User: The target is an MmcQ/YjbR family DNA-binding protein from Actinomadura.

Target sequence: MSREMVVLSRQQPDLAVLPELVASASGTDLKVGGPYVFDAQDRLLLHVREPVLVTVPGEVQRLLGLPIEEPVWWVELHAATDPAEAERIARHCADAFAAQHDGTVWSESGK

Starting nanobody: QVQLQESGGGLVQAGGSLRLSCAASGNVFRDPFMGWYRQAPGKEREFVAAIDDRGYIKYADSVKGRFTISRDNAKNTVYLQMNSLKPEDTAVYYCASGENEYWGQGTQVTVSS

Predicted starting complex, target first:
Amino acid sequence: MSREMVVLSRQQPDLAVLPELVASASGTDLKVGGPYVFDAQDRLLLHVREPVLVTVPGEVQRLLGLPIEEPVWWVELHAATDPAEAERIARHCADAFAAQHDGTVWSESGK
Amino acid sequence: QVQLQESGGGLVQAGGSLRLSCAASGNVFRDPFMGWYRQAPGKEREFVAAIDDRGYIKYADSVKGRFTISRDNAKNTVYLQMNSLKPEDTAVYYCASGENEYWGQGTQVTVSS
């Protein structure tokens, strides 16, 4: 599984919904602090980076190989490499975040 | 590649203090979240404290109020000031970075009663 994911959306993402998305995506005892998601043992699972609006035509195609027209919002999600379940939780969060903003998920392993 | 070097461990009496340092080198600032973990004999590694480059700080409940994490961005160094130490704080303390991808070798802290 990929350690890095990108959510691309035409709607401006609202990171304030992260606690709700995390709860709905995983159904477990996850904790949100700022842009970070932790497990019940306070292990870092996920870092959600600050959204960036990409305006340069062709930039997403060049970087990710996706035929998405700009402008588009770009949010990176980085999963911790330990514990191993961090990538699974990160994928669930990325999917929920994309669904909330009518977006697309890219990851290094494809999808 | 990131390299992490801990220092400052040792033997101390209960109620005493120690200051740990973690110096980072390499491309450490791709993932600015750095933290301290500890592992006592026969136990799983547990979180202690963490800090990022923008002032976000997190503590484990067991150390809150006794430990203080701080950061010197110019030196790429994170500090853990440990006050009011208890025998249960005895452990090897590890520094971690890169969303737990990079770990130091650890520094022993032993608190005698």

All structures and binding effects discussed here are computed, not measured.

The first round changes the binder's Tyr56 to Met, in CDR2, numbering each chain sequentially. What happens?

Advisor: This is predicted to impair binding severely. Tyr56 rests against the target's Gly33, Tyr36 and Phe38, and with Met the model cannot place the nanobody reliably. A flexible chain probably substitutes poorly for a flat ring here. The starting design remains the parent, the best design so far, on which each round builds.

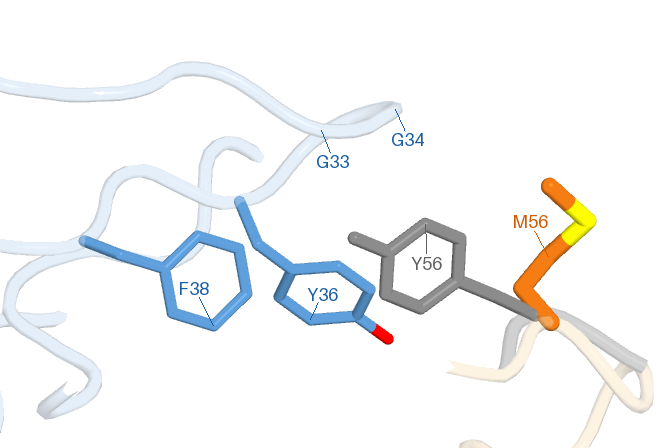
Tyr56 to Met, overlaid on the parent's pose, with the old side chain gray, the new one orange and target residues Gly33, Gly34, Tyr36 and Phe38 blue. In every panel, a dashed line is a polar contact in that particular model; the description keeps to bonds found in a majority of the models.

User: What about Glu99 to Tyr, in CDR3?

Advisor: The change is computed to be favorable. Glu99 lies against the target's Leu44, His78 and Ala80. Tyr keeps those contacts, adds packing on target His47, hydrogen bonds to His47 and Arg49, and pairs its backbone with that of Thr81. A large neutral side chain seems to suit this partly hydrophobic patch. Tyr99 is carried forward.

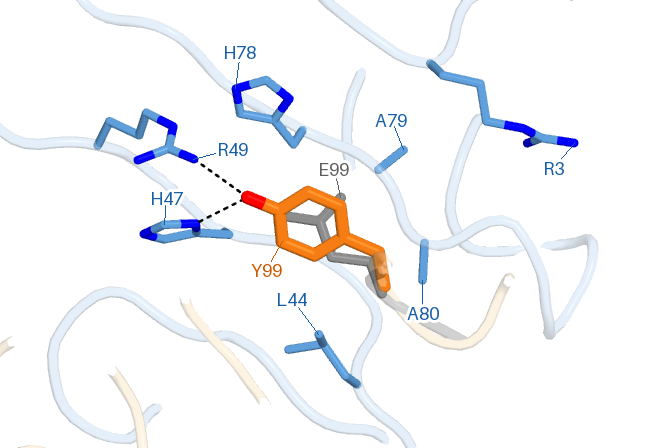
Glu99 to Tyr, with target residues including Leu44, His47, Arg49 and His78.

User: And Tyr56 to Leu?

Advisor: That gives a poorer predicted binder. The parent's ring spans the target's Gly33, Gly34, Tyr36 and Phe38, whereas Leu reaches only Tyr36. Together with the Met result, this suggests that hydrophobicity cannot replace the ring's breadth. Tyr56 stays.

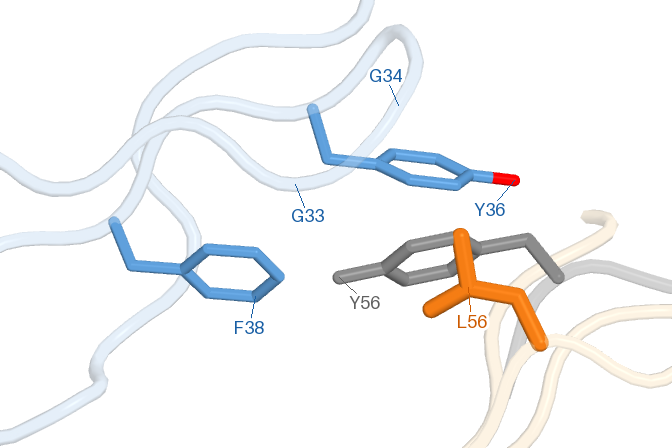
Tyr56 to Leu, beside the target's Gly33, Gly34, Tyr36 and Phe38.

User: What does Asp52 to Tyr do in CDR2?

Advisor: It makes the nanobody much less likely to bind, by the model. Asp52 hydrogen bonds to target Tyr36. The new ring gives up that bond and lies against the target's Tyr36, Phe38 and Leu44. Although binder Asp53 gains a backbone hydrogen bond to target Tyr36, binder Phe33 loses its hold on both target rings, so Tyr52 may be competing for its space. Asp52 is kept.

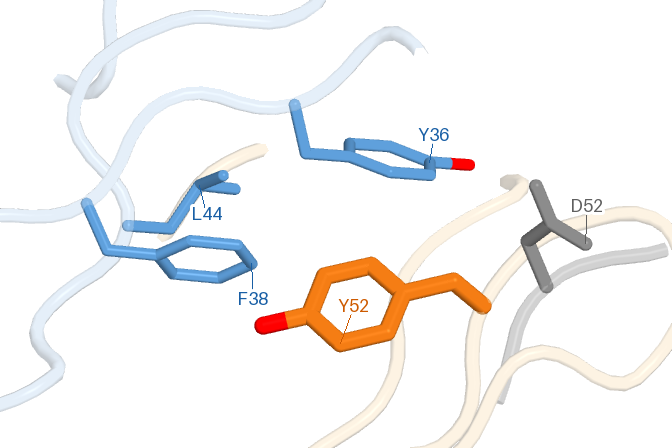
Asp52 to Tyr, with the target's Tyr36, Phe38 and Leu44.

User: How about Phe33 to Trp, in CDR1?

Advisor: Predicted binding is essentially unchanged. Either ring contacts the target's Tyr36, Phe38 and Leu44, so the larger one finds no new partner, while binder Tyr56 loses touch with target Gly34. The parent keeps Phe33.

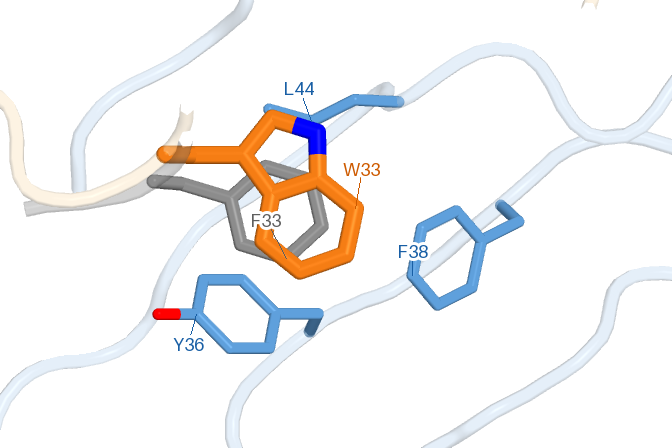
Phe33 to Trp, with the target's Tyr36, Phe38 and Leu44.

User: Back in CDR3, what about Tyr99 to Leu?

Advisor: It is computed to be unfavorable. Leu retains the packing and the backbone bond, and also reaches target Ser2, but its side chain cannot hydrogen bond to target His47 or Arg49. The pose shifts: binder Asp52 gains a hydrogen bond to target His47, while binder Lys58 loses its salt bridge to target Asp42 and binder Phe33 leaves target Phe38. The losses apparently outweigh the gains, and Tyr99 stays.

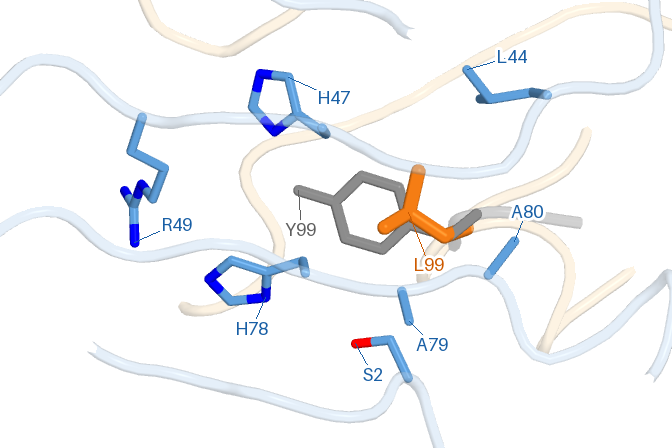
Tyr99 to Leu, with target residues including Ser2, Leu44, His47 and Arg49.

User: And Asp31 to Tyr, in CDR1?

Advisor: This is predicted to improve binding. Asp31 forms a salt bridge with target Arg49 in the starting design, but has no persistent target contact in the current parent. Neither does Tyr, so the contacts do not explain the gain. Tyr31 joins Tyr99 in the parent.

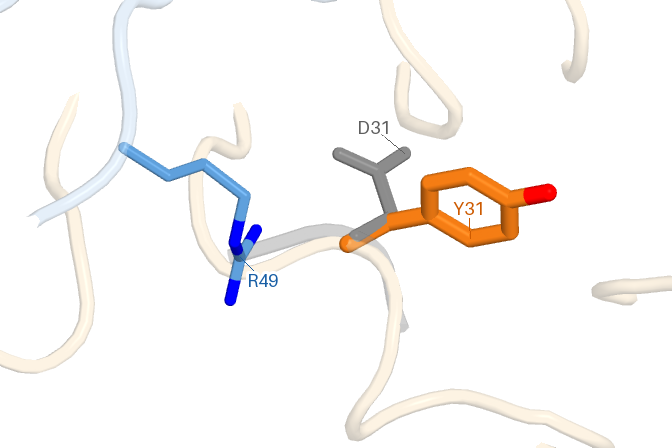
Asp31 to Tyr, shown with the target's Arg49.

User: What happens with Phe33 to Asn?

Advisor: The result is a far poorer predicted binder. Asn touches and hydrogen bonds to target Tyr36, but lacks the ring's reach to Phe38 and Leu44. Elsewhere, binder Tyr56 leaves target Phe38, and binder Arg30 loses a salt bridge to target Glu4. New contacts from binder Phe47 and Asp52 seem insufficient to compensate in this parent, which stays as it is.

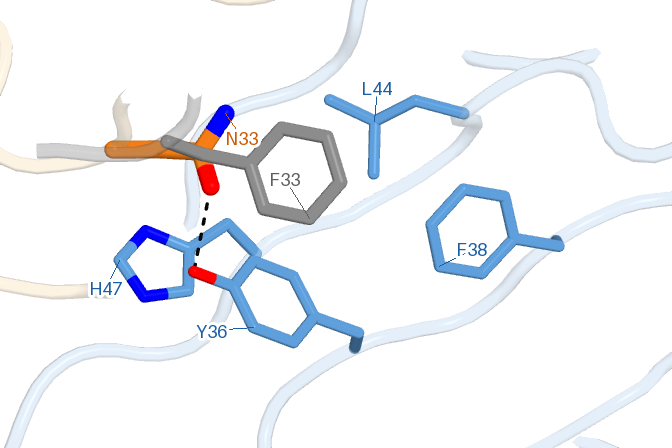
Phe33 to Asn, with the target's Tyr36, Phe38, Leu44 and His47.

User: Suppose Tyr31 to Thr and Phe33 to Asn, in CDR1, come together with Arg54 to Tyr, in CDR2?

Advisor: The combination is computed to be strongly unfavorable. In the parent, neither Tyr31 nor Arg54 holds a lasting target contact, while Phe33 covers the target's Tyr36, Phe38 and Leu44. Losing that ring may contribute, but the variant has no dependable binding pose and the changes cannot be separated. None is adopted.

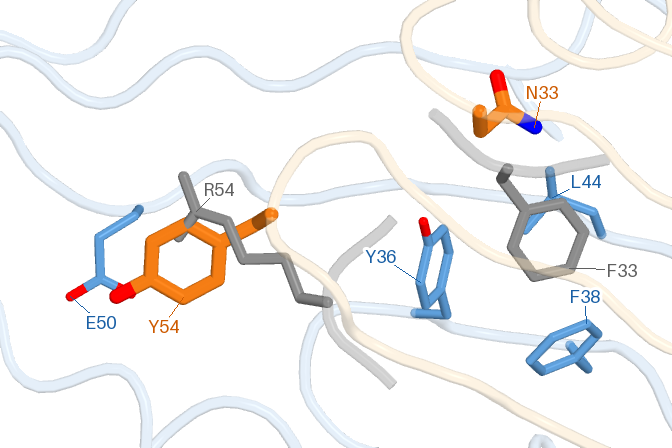
Phe33 to Asn and Arg54 to Tyr, with the target's Tyr36, Phe38, Leu44 and Glu50.

User: And Phe33 to Asn and Arg54 to Tyr together with Tyr99 to Met?

Advisor: This variant is more likely to bind, by the model, and becomes the parent. Asn33 trades broad ring packing for contact and a hydrogen bond with target Tyr36. Tyr54 leans on target Glu50, where Arg had no steady partner. Met99 gives up the hydrogen bonds to target His47 and Arg49, but keeps the packing and backbone bond and adds the target's Leu46 and Ala79.

The nanobody also shifts. Its framework Phe47 moves from target Asp42 to Phe38, its Ala50 meets target Tyr36, and its Asp52 now bonds to that tyrosine through a backbone hydrogen bond. Since Asn33 alone is computed to be very unfavorable, the changes probably depend on one another, and no single one can take the credit.

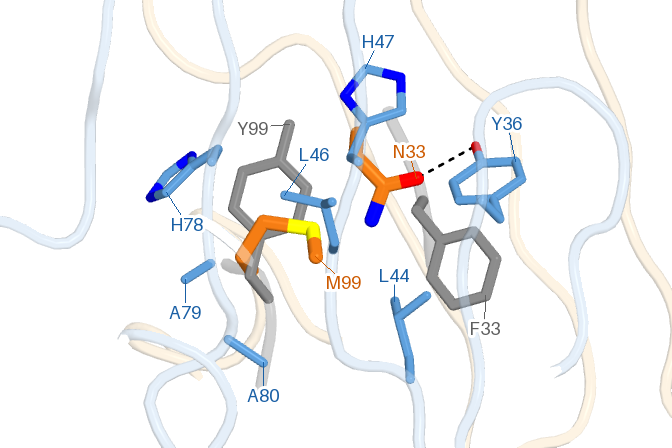
Tyr99 to Met and Phe33 to Asn, with target residues including Tyr36, Leu44, Leu46, His47 and Ala79.

User: What about Met99 to Gln?

Advisor: Predicted binding falls sharply. Met nestles among the target's Leu44, Leu46, His47, His78, Ala79 and Ala80, while the Gln variant finds no convincing placement. The side chains are similar in length, so the likely problem is burying a polar amide in largely nonpolar surroundings. Met99 stays.

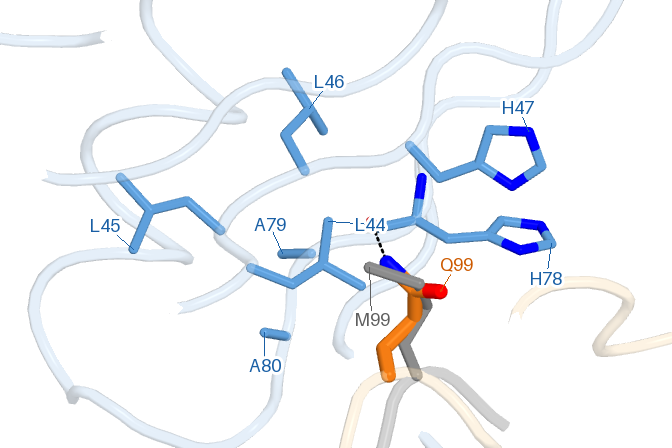
Met99 to Gln, with target residues including Leu44, Leu46, His47 and His78.

User: How does Asp52 to Leu fare?

Advisor: It is predicted to impair binding greatly. In this parent, Asp52 makes a backbone hydrogen bond with target Tyr36 and both touches and hydrogen bonds to target His47. Leu has similar size but no polar group, which may explain why the model cannot settle on a complex. The parent is unchanged.

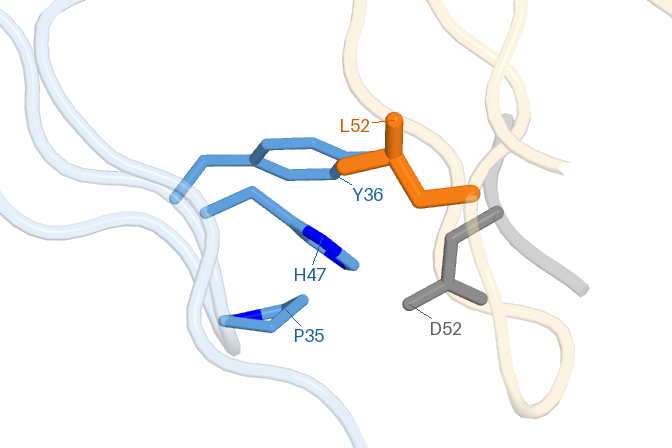
Asp52 to Leu, overlaid on the parent's pose, with the target's Pro35, Tyr36 and His47.

User: And Asp52 to Tyr, on this parent?

Advisor: Again the change is computed to be highly unfavorable, this time without a reliable pose. Tyr can hydrogen bond, but its hydroxyl sits much farther out than the Asp carboxylate that engages target His47. The position seems to need a short polar side chain, and Asp52 remains.

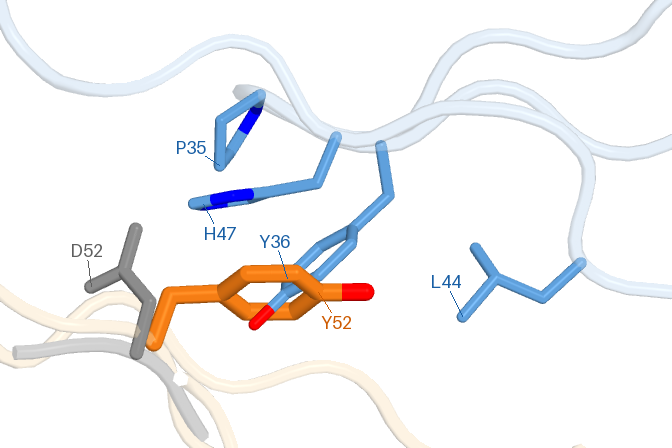
Asp52 to Tyr, overlaid on the parent's pose, with the target's Pro35, Tyr36, Leu44 and His47.

User: What does Asn100 to Phe do in CDR3?

Advisor: It yields a much poorer predicted binder. Asn100 has a backbone hydrogen bond with target Thr81. Phe loses it and lies against the target's Leu44 and Ala80 instead. The bulky ring may pull the loop out of position, costing more than its packing returns. Asn100 is retained.

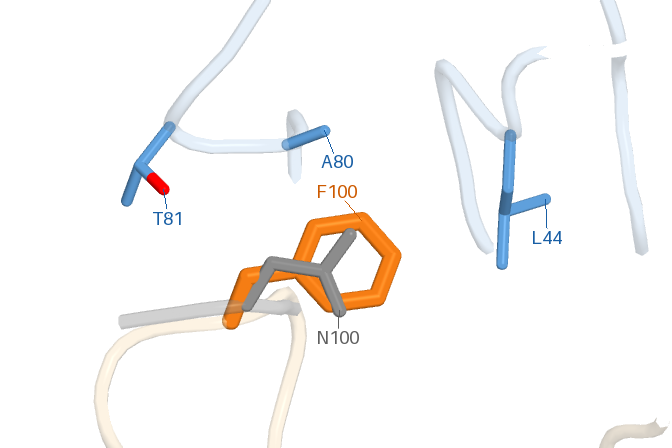
Asn100 to Phe, with the target's Leu44, Ala80 and Thr81.

User: What about Ala50 to Lys, in CDR2?

Advisor: By the model, binding becomes far less likely. The small Ala sits directly against target Tyr36, and with Lys no trustworthy pose emerges. There is probably too little room for a long, charged side chain, so Ala50 stays.

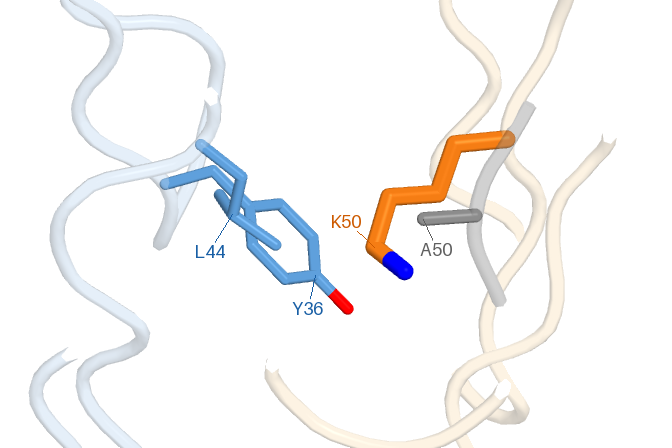
Ala50 to Lys, with the target's Tyr36 and Leu44.

User: And Asn100 to Thr?

Advisor: The change is computed to be about neutral. Thr preserves the backbone hydrogen bond with target Thr81 and adds bonds to that residue's backbone and side chain, while binder Phe47 gains contact with target Leu44. Extra hydrogen bonds need not help, perhaps because they replace bonds to water. The parent keeps Asn100.

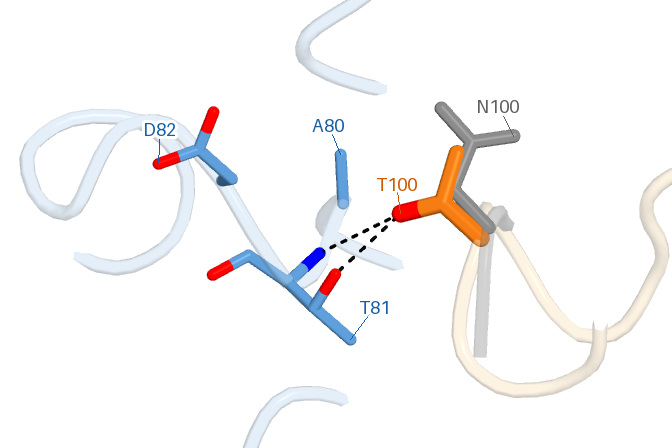
Asn100 to Thr, with the target's Ala80, Thr81 and Asp82.

User: What if Asn33 to Asp and Tyr54 to Gln are combined with Gly98 to Lys, in CDR3?

Advisor: Together they are predicted to impair binding. Asp33 keeps the hydrogen bond to target Tyr36 but loses the packing, and Gln54 only grazes target Glu50. Where Gly98 just brushes the target's Arg3 and His78, Lys brings a positive charge near that arginine. Reduced packing and repulsion could each contribute, though neither is isolated. The parent stands.

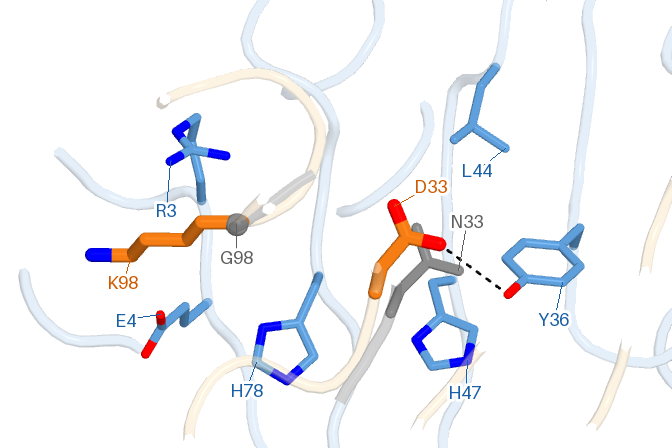
Asn33 to Asp and Gly98 to Lys, with target residues including Arg3, Tyr36 and His78.

User: Which design comes out best overall?

Advisor: The best carries Asp31 to Tyr, Phe33 to Asn, Arg54 to Tyr and Glu99 to Met. It is a far better predicted binder than the start, with a confidently modelled interface.

Its sequence: QVQLQESGGGLVQAGGSLRLSCAASGNVFRYPNMGWYRQAPGKEREFVAAIDDYGYIKYADSVKGRFTISRDNAKNTVYLQMNSLKPEDTAVYYCASGMNEYWGQGTQVTVSS

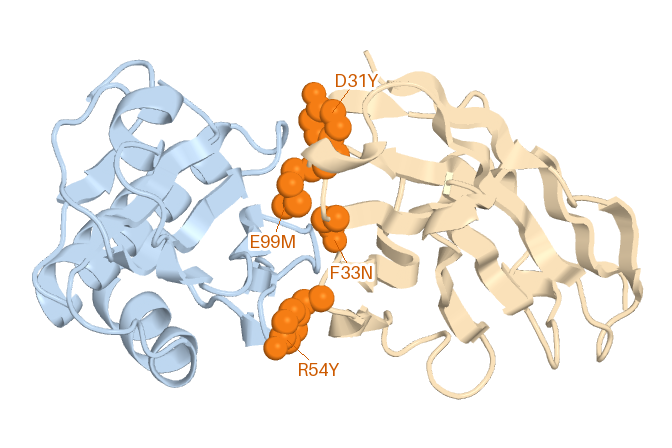
The whole final complex, with the target pale blue, the binder pale orange and side chains that differ from the start as orange spheres.

User: What does this target want from a binder?

Advisor: The predictions favor CDR3 filling the patch around the target's Leu44, His47 and His78. In the final pose, that means flexible, hydrophobic Met at binder position 99, rather than Gln. Beside it, a compact polar residue at 100, Asn or Thr, preserves backbone bonding to target Thr81.

Around the target's Tyr36 and Phe38, they favor a binder with small Ala50 and short, hydrogen-bonding Asp52, supported by packing from Phe47 and Lys58. Binder Tyr56, which ends up against target Pro35, is preferred to Met or Leu in the earlier designs. Binder position 33 depends on context: an aromatic ring suits the earlier pose, and Asn is favored only alongside Tyr54 and Met99. Tyr31 is favored without a clear structural reason. Salt bridges from binder Asp53 to target Arg49 and from binder Glu101 to target Arg3 also appear, though no round tests them.

The predictions argue against Leu or Tyr at binder position 52, Lys at 50, Phe at 100 and, more tentatively, positive charge near target Arg3.